Target, a PqqD family peptide modification chaperone from Allosaccharopolyspora coralli (possibly one domain of the protein): MKVNLCRHVTHSAFPDGSAVLLDGKAGRYWQLNETGNLMLKHLLSGQSATETARLMGSELPVSPAQLEHDLAILITQLESANLVRRKK

Starting binder, a 124-residue nanobody: EVQLVESGGGLVRAGGSLRLSCAASLRSPSLRIVAMGWFRQDPGKEREFVAAIIWVDGKTSYPDSVKGRFTISKDNARNAVYLQMNNLKPEDTAVYYCAVGLVLPGIGEGFHYWGQGTQVTVSS

Co-folded model of the target and the binder:
């Protein structure tokens, strides 16, 4: 499962590792905490949810299974907000 | 948690310019701004996005309807944003609202606080 930002969406990173996604057409934005931003950055670089969960699980005290579940929730939330779209 | 004070609205002829101002008074020194923006609304219609600026990096966004005519800017020291509106058209007539989003824990949608609005009327 891979994703891209929707065309009108800007990603802005904060020094603490968090980020915001701004939809420049609708004028909505979403804040991401550090973990959510890291998940998104892996997905945007072309890594699958499974690959992302494995990589993050080697760095964090969270199981890859839990990370894969959290990734699926994040993608669904961002897709519902028209911030990301799934790749074919 | 925050008060927004808008100013600068008024009546102007088509082709004219106005500059809106909005200052955020944060209730607590621990509050941090993520973004500020401007929206507008005609009676009976949904609120329309006009401009936004991200506080940390100054990135700006505009819909096509105002791009090239309107410019948002910020003043970090005053926690303020400005909207320079040039080449105004009758269809720009609306109540203009300032909005601010603050840093929140977790993941979530922004623009949490809104001003009372300032009327902009553009006559033909």
């Amino acid at each position: 499962m891979k994703v891209n930002l929707c065309r009108h969406v800007t990603h802005s990173a904060f020094p603490d590792g968090s980020a915001v996604l701004l939809d420049g057409k609708a004028g909505r934005y979403w804040q991401l905490n550090e973990t959510g931003n890291l998940m998104l950055k892996h997905l945007l670089s072309g890594q699958s949810a499974t690959e992302t969960a494995r990589l993050m699980g080697s760095e964090l005290p969270v199981s890859p299974a839990q990370l894969e579940h959290d990734l699926a929730i994040l993608i669904t939330q961002l897709e519902s907000a028209n911030l990301v779209r799934r790749k074919k | 948690e925050v008060q927004l004070v808008e100013s600068g609205g008024g009546l102007v002829r088509a082709g004219g310019s106005l500059r809106l101002s909005c200052a955020a008074s944060l209730r607590s020194p621990s509050l941090r701004i993520v973004a500020m923006g401007w929206f507008r609304q005609d009676p009976g219609k949904e609120r329309e996005f006009v401009a936004a600026i991200i506080w940390v990096d100054g990135k700006t966004s505009y819909p096509d309807s105002v791009k090239g005519r309107f410019t948002i800017s910020k003043d970090n020291a005053r926690n303020a944003v400005y909207l320079q509106m040039n080449n105004l058209k009758p269809e720009d007539t609306a109540v203009y609202y300032c909005a601010v989003g603050l840093v929140l824990p977790g993941i979530g949608e922004g623009f949490h606080y809104w001003g009372q609005g300032t009327q902009v009327t553009v006559s033909s």

The site is mainly a face of beta strands, displaying the target's T10, S12, F14, V20, L22 and the stretch from R28 to Q31. The nanobody's CDR1 and CDR2 loops lie over this face, its framework residues F39 and F49 meet the turn around target G27, and CDR3 forms backbone hydrogen bonds with target Y29 and Q31. Numbering is sequential along each chain and follows no antibody scheme.

Every structure and effect here comes from a structure prediction model, and no binding was measured. Each round alters the baseline, the best design up to that point.

## Round 1: Positions 35 and 107

What does A35->L + I107->W do, in CDR1 and CDR3? The pair is predicted to bind better and becomes the baseline. Leucine keeps alanine's contact with target Y29 and also reaches L22. Tryptophan keeps isoleucine's contacts with target W30 and L32, adding Q77 and L78. Both plausibly bury more nonpolar surface, though their contributions cannot be separated.

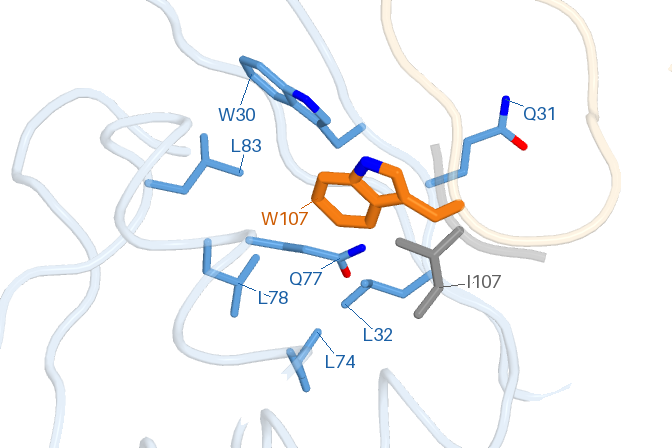
I107->W, old side chain gray and new orange, with target residues including W30, L32, Q77 and L78 in blue. Only one of the repeated predictions is pictured each time, with dashes for its possible hydrogen bonds; the text counts only contacts that most of the models share.

## Round 2: Position 34

How does V34->L fare in CDR1? Computed binding goes down. Leucine touches target F14, V20 and Y29, as valine does, and adds Q31. However, binder L102 loses its backbone hydrogen bond to Q31 and W107 shifts away from target L78, so the longer side chain may be nudging CDR3.

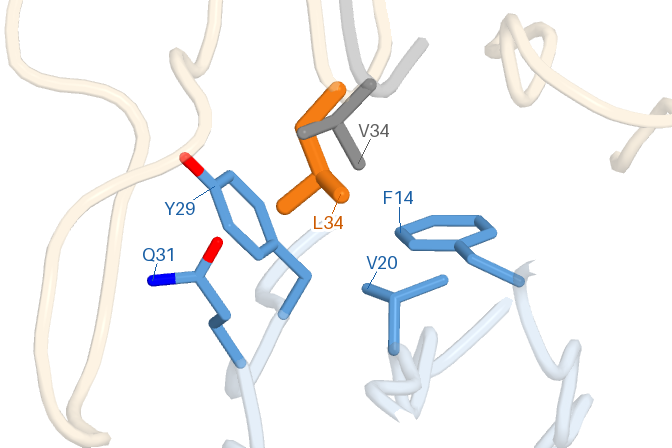
V34->L among target F14, V20, Y29 and Q31.

## Round 3: Positions 57 and 108

What follows from D57->L + G108->T, in CDR2 and CDR3? The variant underperforms in silico. Position 57 trades a hydrogen bond with target S12 for contact with F14, while threonine, like glycine, only grazes the target. Binder V34 also loses target F14 and V20. The missing hydrogen bond may matter, but either change could be responsible.

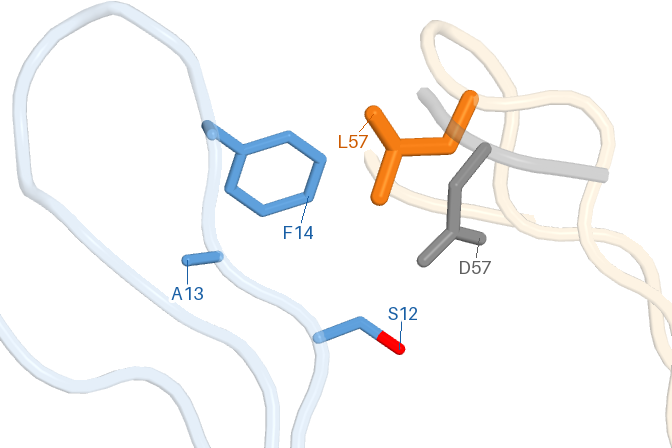
D57->L beside target S12, A13 and F14.

## Round 4: Position 57

What happens with D57->E, which keeps the charge but adds a carbon? It is predicted to weaken binding. Glutamate still bonds to target S12 and now touches F14, but binder V34 loses target V20 and Y29, and L35 loses L22. Accommodating the longer acid seems to cost CDR1 its fit.

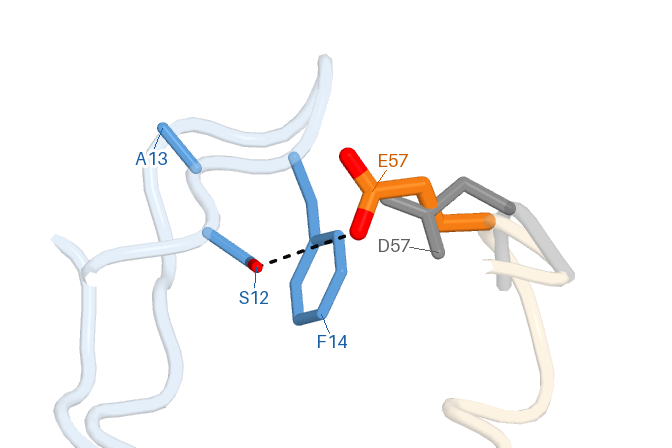
D57->E near target S12 and F14, with the old binder superimposed on the new pose.

## Round 5: Position 32

How does the model respond to R32->N in CDR1? The design is predicted to bind worse. Neither side chain holds a steady contact with the target, and binder W107 even gains one with target L74. The contacts leave this result unexplained.

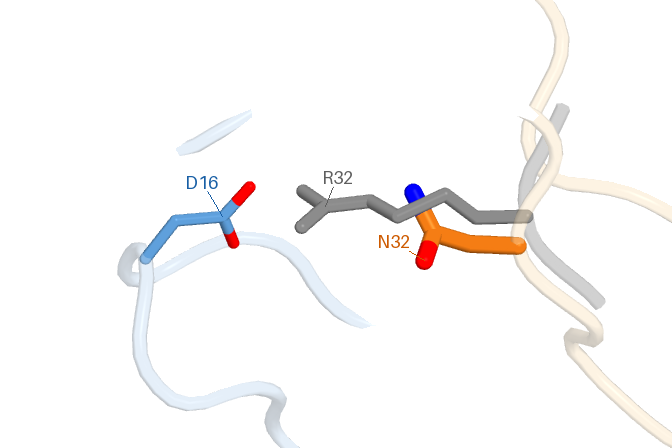
R32->N, shown with target D16.

## Round 6: Positions 35 and 61

What comes of L35->I + S61->N, in CDR1 and CDR2? Computed binding falls. Isoleucine retains leucine's partners, target L22 and Y29. Where serine only brushes target L22 and G24, asparagine rests against both and hydrogen bonds to T10. These apparent gains do not account for the decline, and neither change can be singled out.

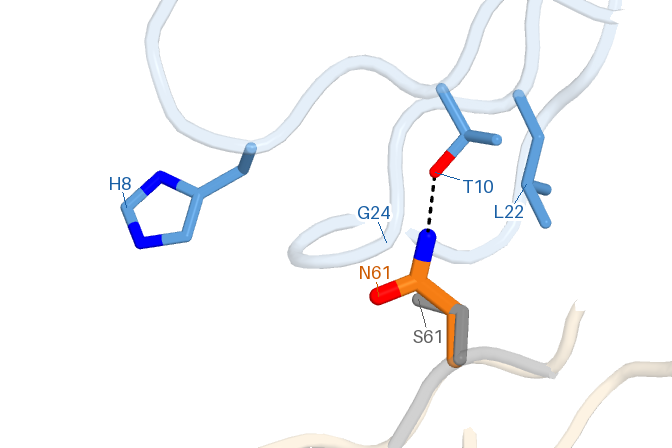
S61->N with target H8, T10, L22 and G24.

## Round 7: Position 54

What is the effect of I54->Y in CDR2? It is predicted to bind far worse. Isoleucine spans target T10, S12, V20 and L22, whereas tyrosine gives up T10 and L22 and picks up F14. Its binder neighbors suffer too: V56 loses target F14, D57 its bond to S12, and K59 its contact with T10. The ring is probably too bulky here.

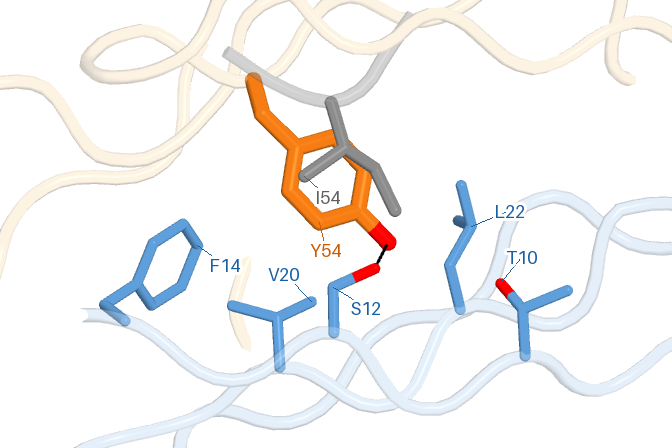
I54->Y among target T10, S12, F14, V20 and L22.

## Round 8: Position 110

Where does G110->S in CDR3 lead? It underperforms the baseline in silico. Serine keeps a backbone hydrogen bond to target Y29 but loses glycine's backbone-to-backbone pairing with that residue, and binder W107 slips off target L78. The loop may be sitting differently, although the cause is uncertain.

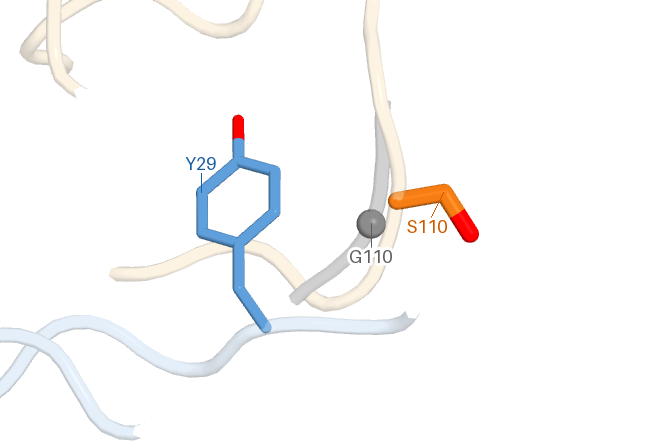
G110->S next to target Y29.

## Round 9: Positions 109 and 110

How does E109->L + G110->D perform in CDR3? The pair is predicted to weaken binding. Glutamate's salt bridge with target R28 and its hydrogen bond and packing with W30 disappear, leaving leucine scarcely in contact. Aspartate takes over the salt bridge but loses the backbone-to-backbone pairing with Y29. Relocating the charge may not replace everything glutamate does, though neither change is tested alone.

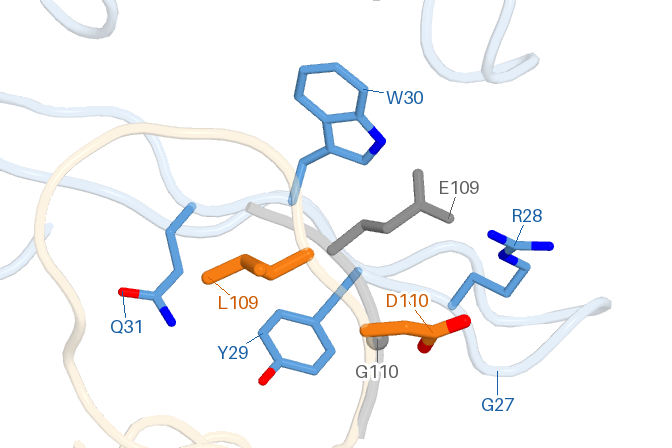
E109->L + G110->D along target G27 to Q31.

## Round 10: Position 61

What does S61->Y do in CDR2? Computed binding drops. Tyrosine makes more contact than serine, lying against target T10 and L22 and hydrogen bonding to S12. Meanwhile binder V34 loses target F14 and V20, and L35 loses L22. The local gain appears to come at CDR1's expense.

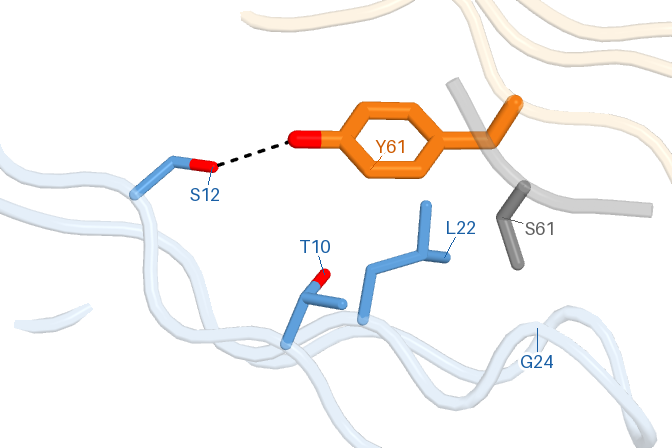
S61->Y with target T10, S12, L22 and G24.

## Round 11: Position 54

How does I54->Q turn out? It is predicted to bind worse. Glutamine only skims the patch that isoleucine covers, and binder V34 and L35 lose nonpolar contacts as well. New polar links, from binder K59 to target S12 and binder D64 to target K25, do not compensate. An amide likely suits target V20 and L22 poorly.

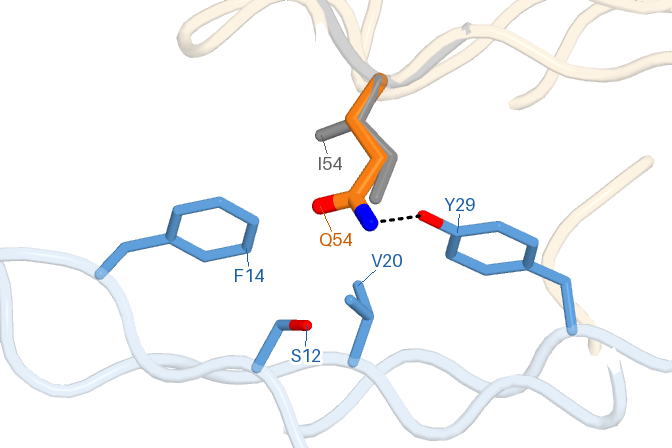
I54->Q near target S12, F14, V20 and Y29, with the old binder superimposed on the new pose.

## Round 12: Position 110

What happens with G110->N? Computed binding stays about level, and the baseline keeps glycine. Asparagine gives up the backbone hydrogen bonds to target Y29 and leans on R28, which may offset the loss. Glycine is therefore not indispensable, and lost backbone pairing alone cannot explain serine's result.

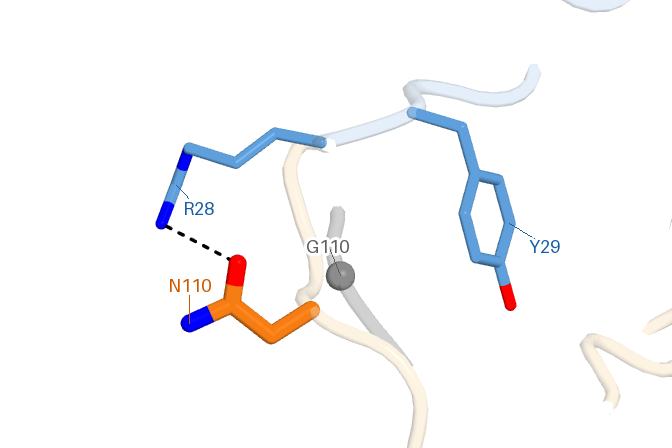
G110->N beside target R28 and Y29.

## Round 13: Position 108

What is the result of G108->Y in CDR3? Predicted binding is essentially unchanged, so the change is not kept. Glycine sits at the edge of contact with target Y29, W30 and Q31. Tyrosine forms a backbone-to-backbone hydrogen bond with Q31, but its ring finds no partner, suggesting that it points away from the target.

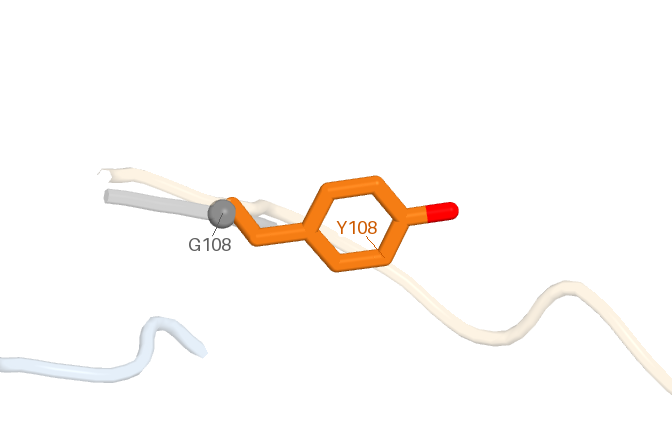
G108->Y, with no target residue near enough to draw.

## Round 14: Position 104

How does L104->R fare in CDR3? It outperforms the baseline in silico and is carried forward. Both residues make the same backbone hydrogen bond to target Q31, so the contacts offer no explanation. Arginine might suit a solvent-facing position better than leucine, but that is conjecture.

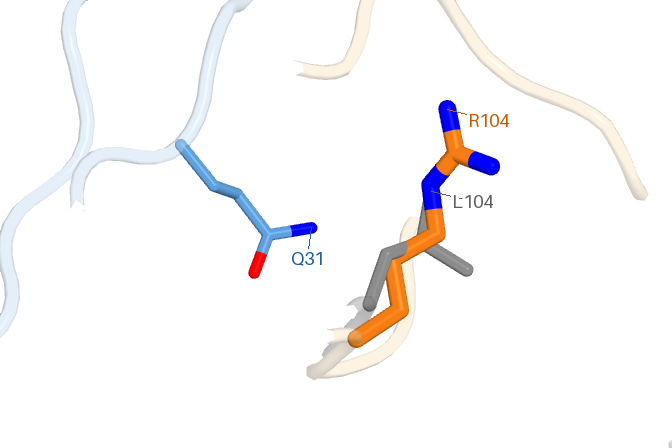
L104->R beside target Q31.

## Round 15: Positions 34 and 108

What follows from V34->R + G108->F? The pair is predicted to bind worse. Arginine keeps valine's contact with target F14, loses V20, and hydrogen bonds to S18 and Q31. Phenylalanine adds packing against Q31. Since tyrosine was tolerated at 108, a long, charged residue at 34 is the likelier cause, though it is not isolated.

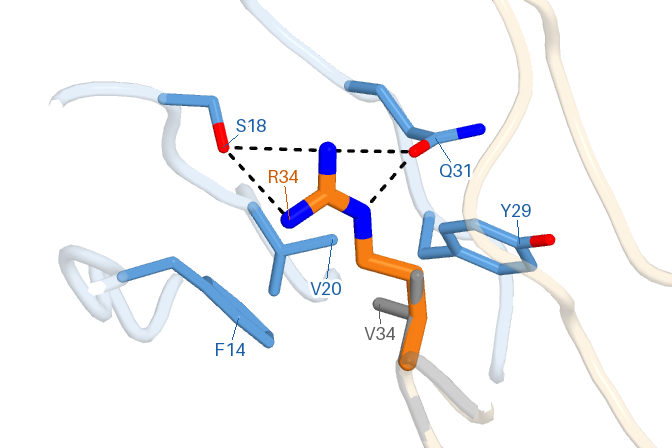
V34->R among target F14, S18, V20, Y29 and Q31.

## Round 16: Position 54

What does I54->L, a swap between isomers, do? Computed binding goes down sharply. Leucine keeps only target V20, losing T10, S12 and L22. Size and hydrophobicity are nearly identical, so shape probably decides: isoleucine branches closer to the backbone. Tyrosine and glutamine also fail to reproduce its coverage.

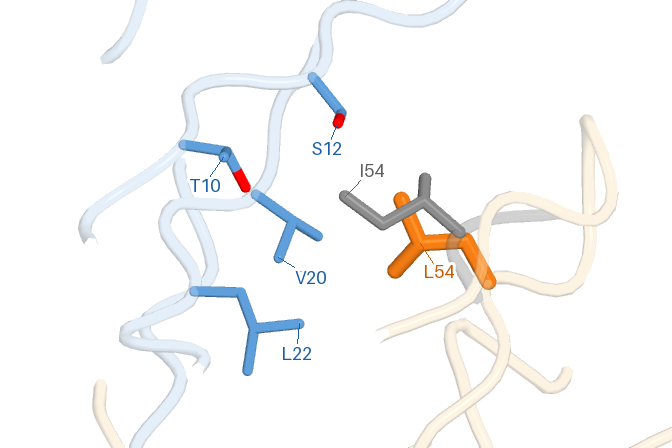
I54->L with target T10, S12, V20 and L22.

## Round 17: Position 35

What comes of L35->R in CDR1? It is predicted to weaken binding severely. Leucine nestles against target L22 and Y29, but with arginine the model cannot place the binder reliably, so no new contacts can be described. Burying a long, charged side chain on this nonpolar patch is a plausible cause.

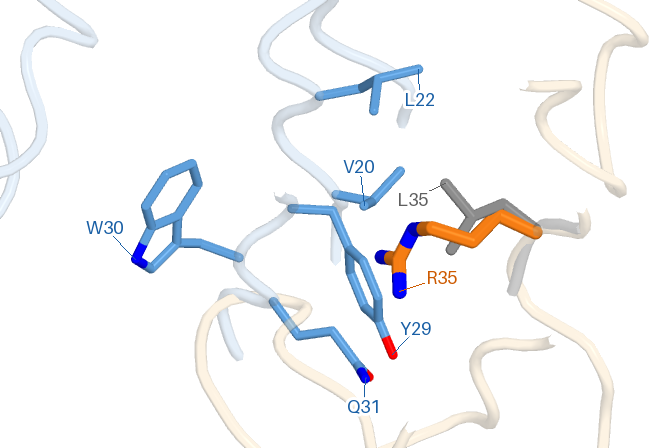
L35->R near target V20, L22 and Y29, with the variant superimposed on the earlier design's pose.

## Round 18: Position 112

How does H112->Y perform in CDR3? It is predicted to strengthen binding and becomes the baseline. Histidine has no lasting target contact, whereas tyrosine lies against target G27 and Y29 and hydrogen bonds to the G27 backbone. Its longer reach and hydroxyl probably make this possible. Binder F111 gives up packing on Y29, while W107 gains target M39 and L74, and G106 pairs with the backbone of target N33.

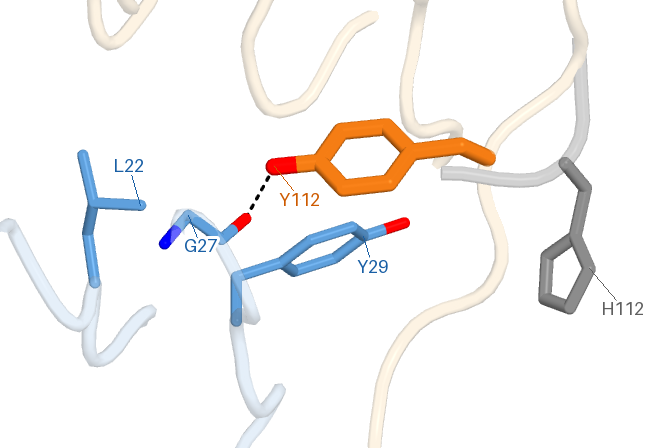
H112->Y with target L22, G27 and Y29.

## What the target wants

The best design carries A35->L + L104->R + I107->W + H112->Y. It is predicted to bind far better than the start, with a confidently modelled interface.

Its sequence is: EVQLVESGGGLVRAGGSLRLSCAASLRSPSLRIVLMGWFRQDPGKEREFVAAIIWVDGKTSYPDSVKGRFTISKDNARNAVYLQMNNLKPEDTAVYYCAVGLVRPGWGEGFYYWGQGTQVTVSS

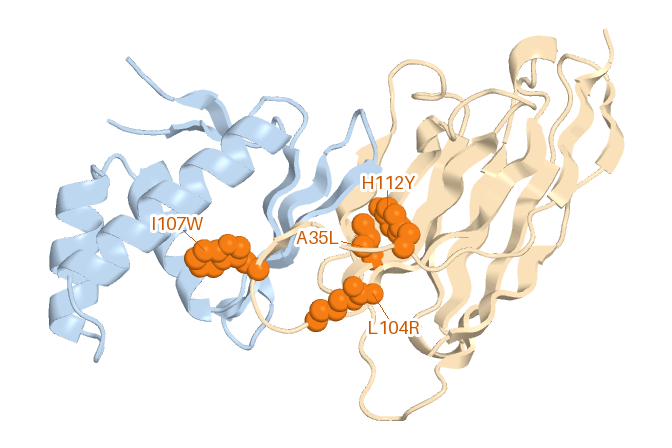
The final complex, target pale blue and binder pale orange, with side chains that differ from the start as orange spheres.

The predictions favor closely fitted nonpolar side chains over the target's F14, V20, L22 and Y29: valine at binder position 34, leucine at 35 and, especially, isoleucine at 54. Beside them, they favor short polar residues, with binder D57 bonding to target S12 and S61 to T10. Framework F39 and F49 cover the turn around target G27 throughout, though they are never varied.

In CDR3, the favored design runs backbone hydrogen bonds along target Y29, Q31 and N33 and keeps E109 against W30. Tryptophan at 107 reaches target L32 and the helical residues G36, M39, L74 and Q77, while tyrosine at 112 engages G27 and Y29. Positions 108 and 110 tolerate some substitutions, and arginine is preferred at 104 and 32 for reasons the contacts do not reveal.

The predictions argue against charge at 35, against reshaping 54, and against longer side chains at 34, 57 and 61, where a new local contact often coincides with lost contacts elsewhere.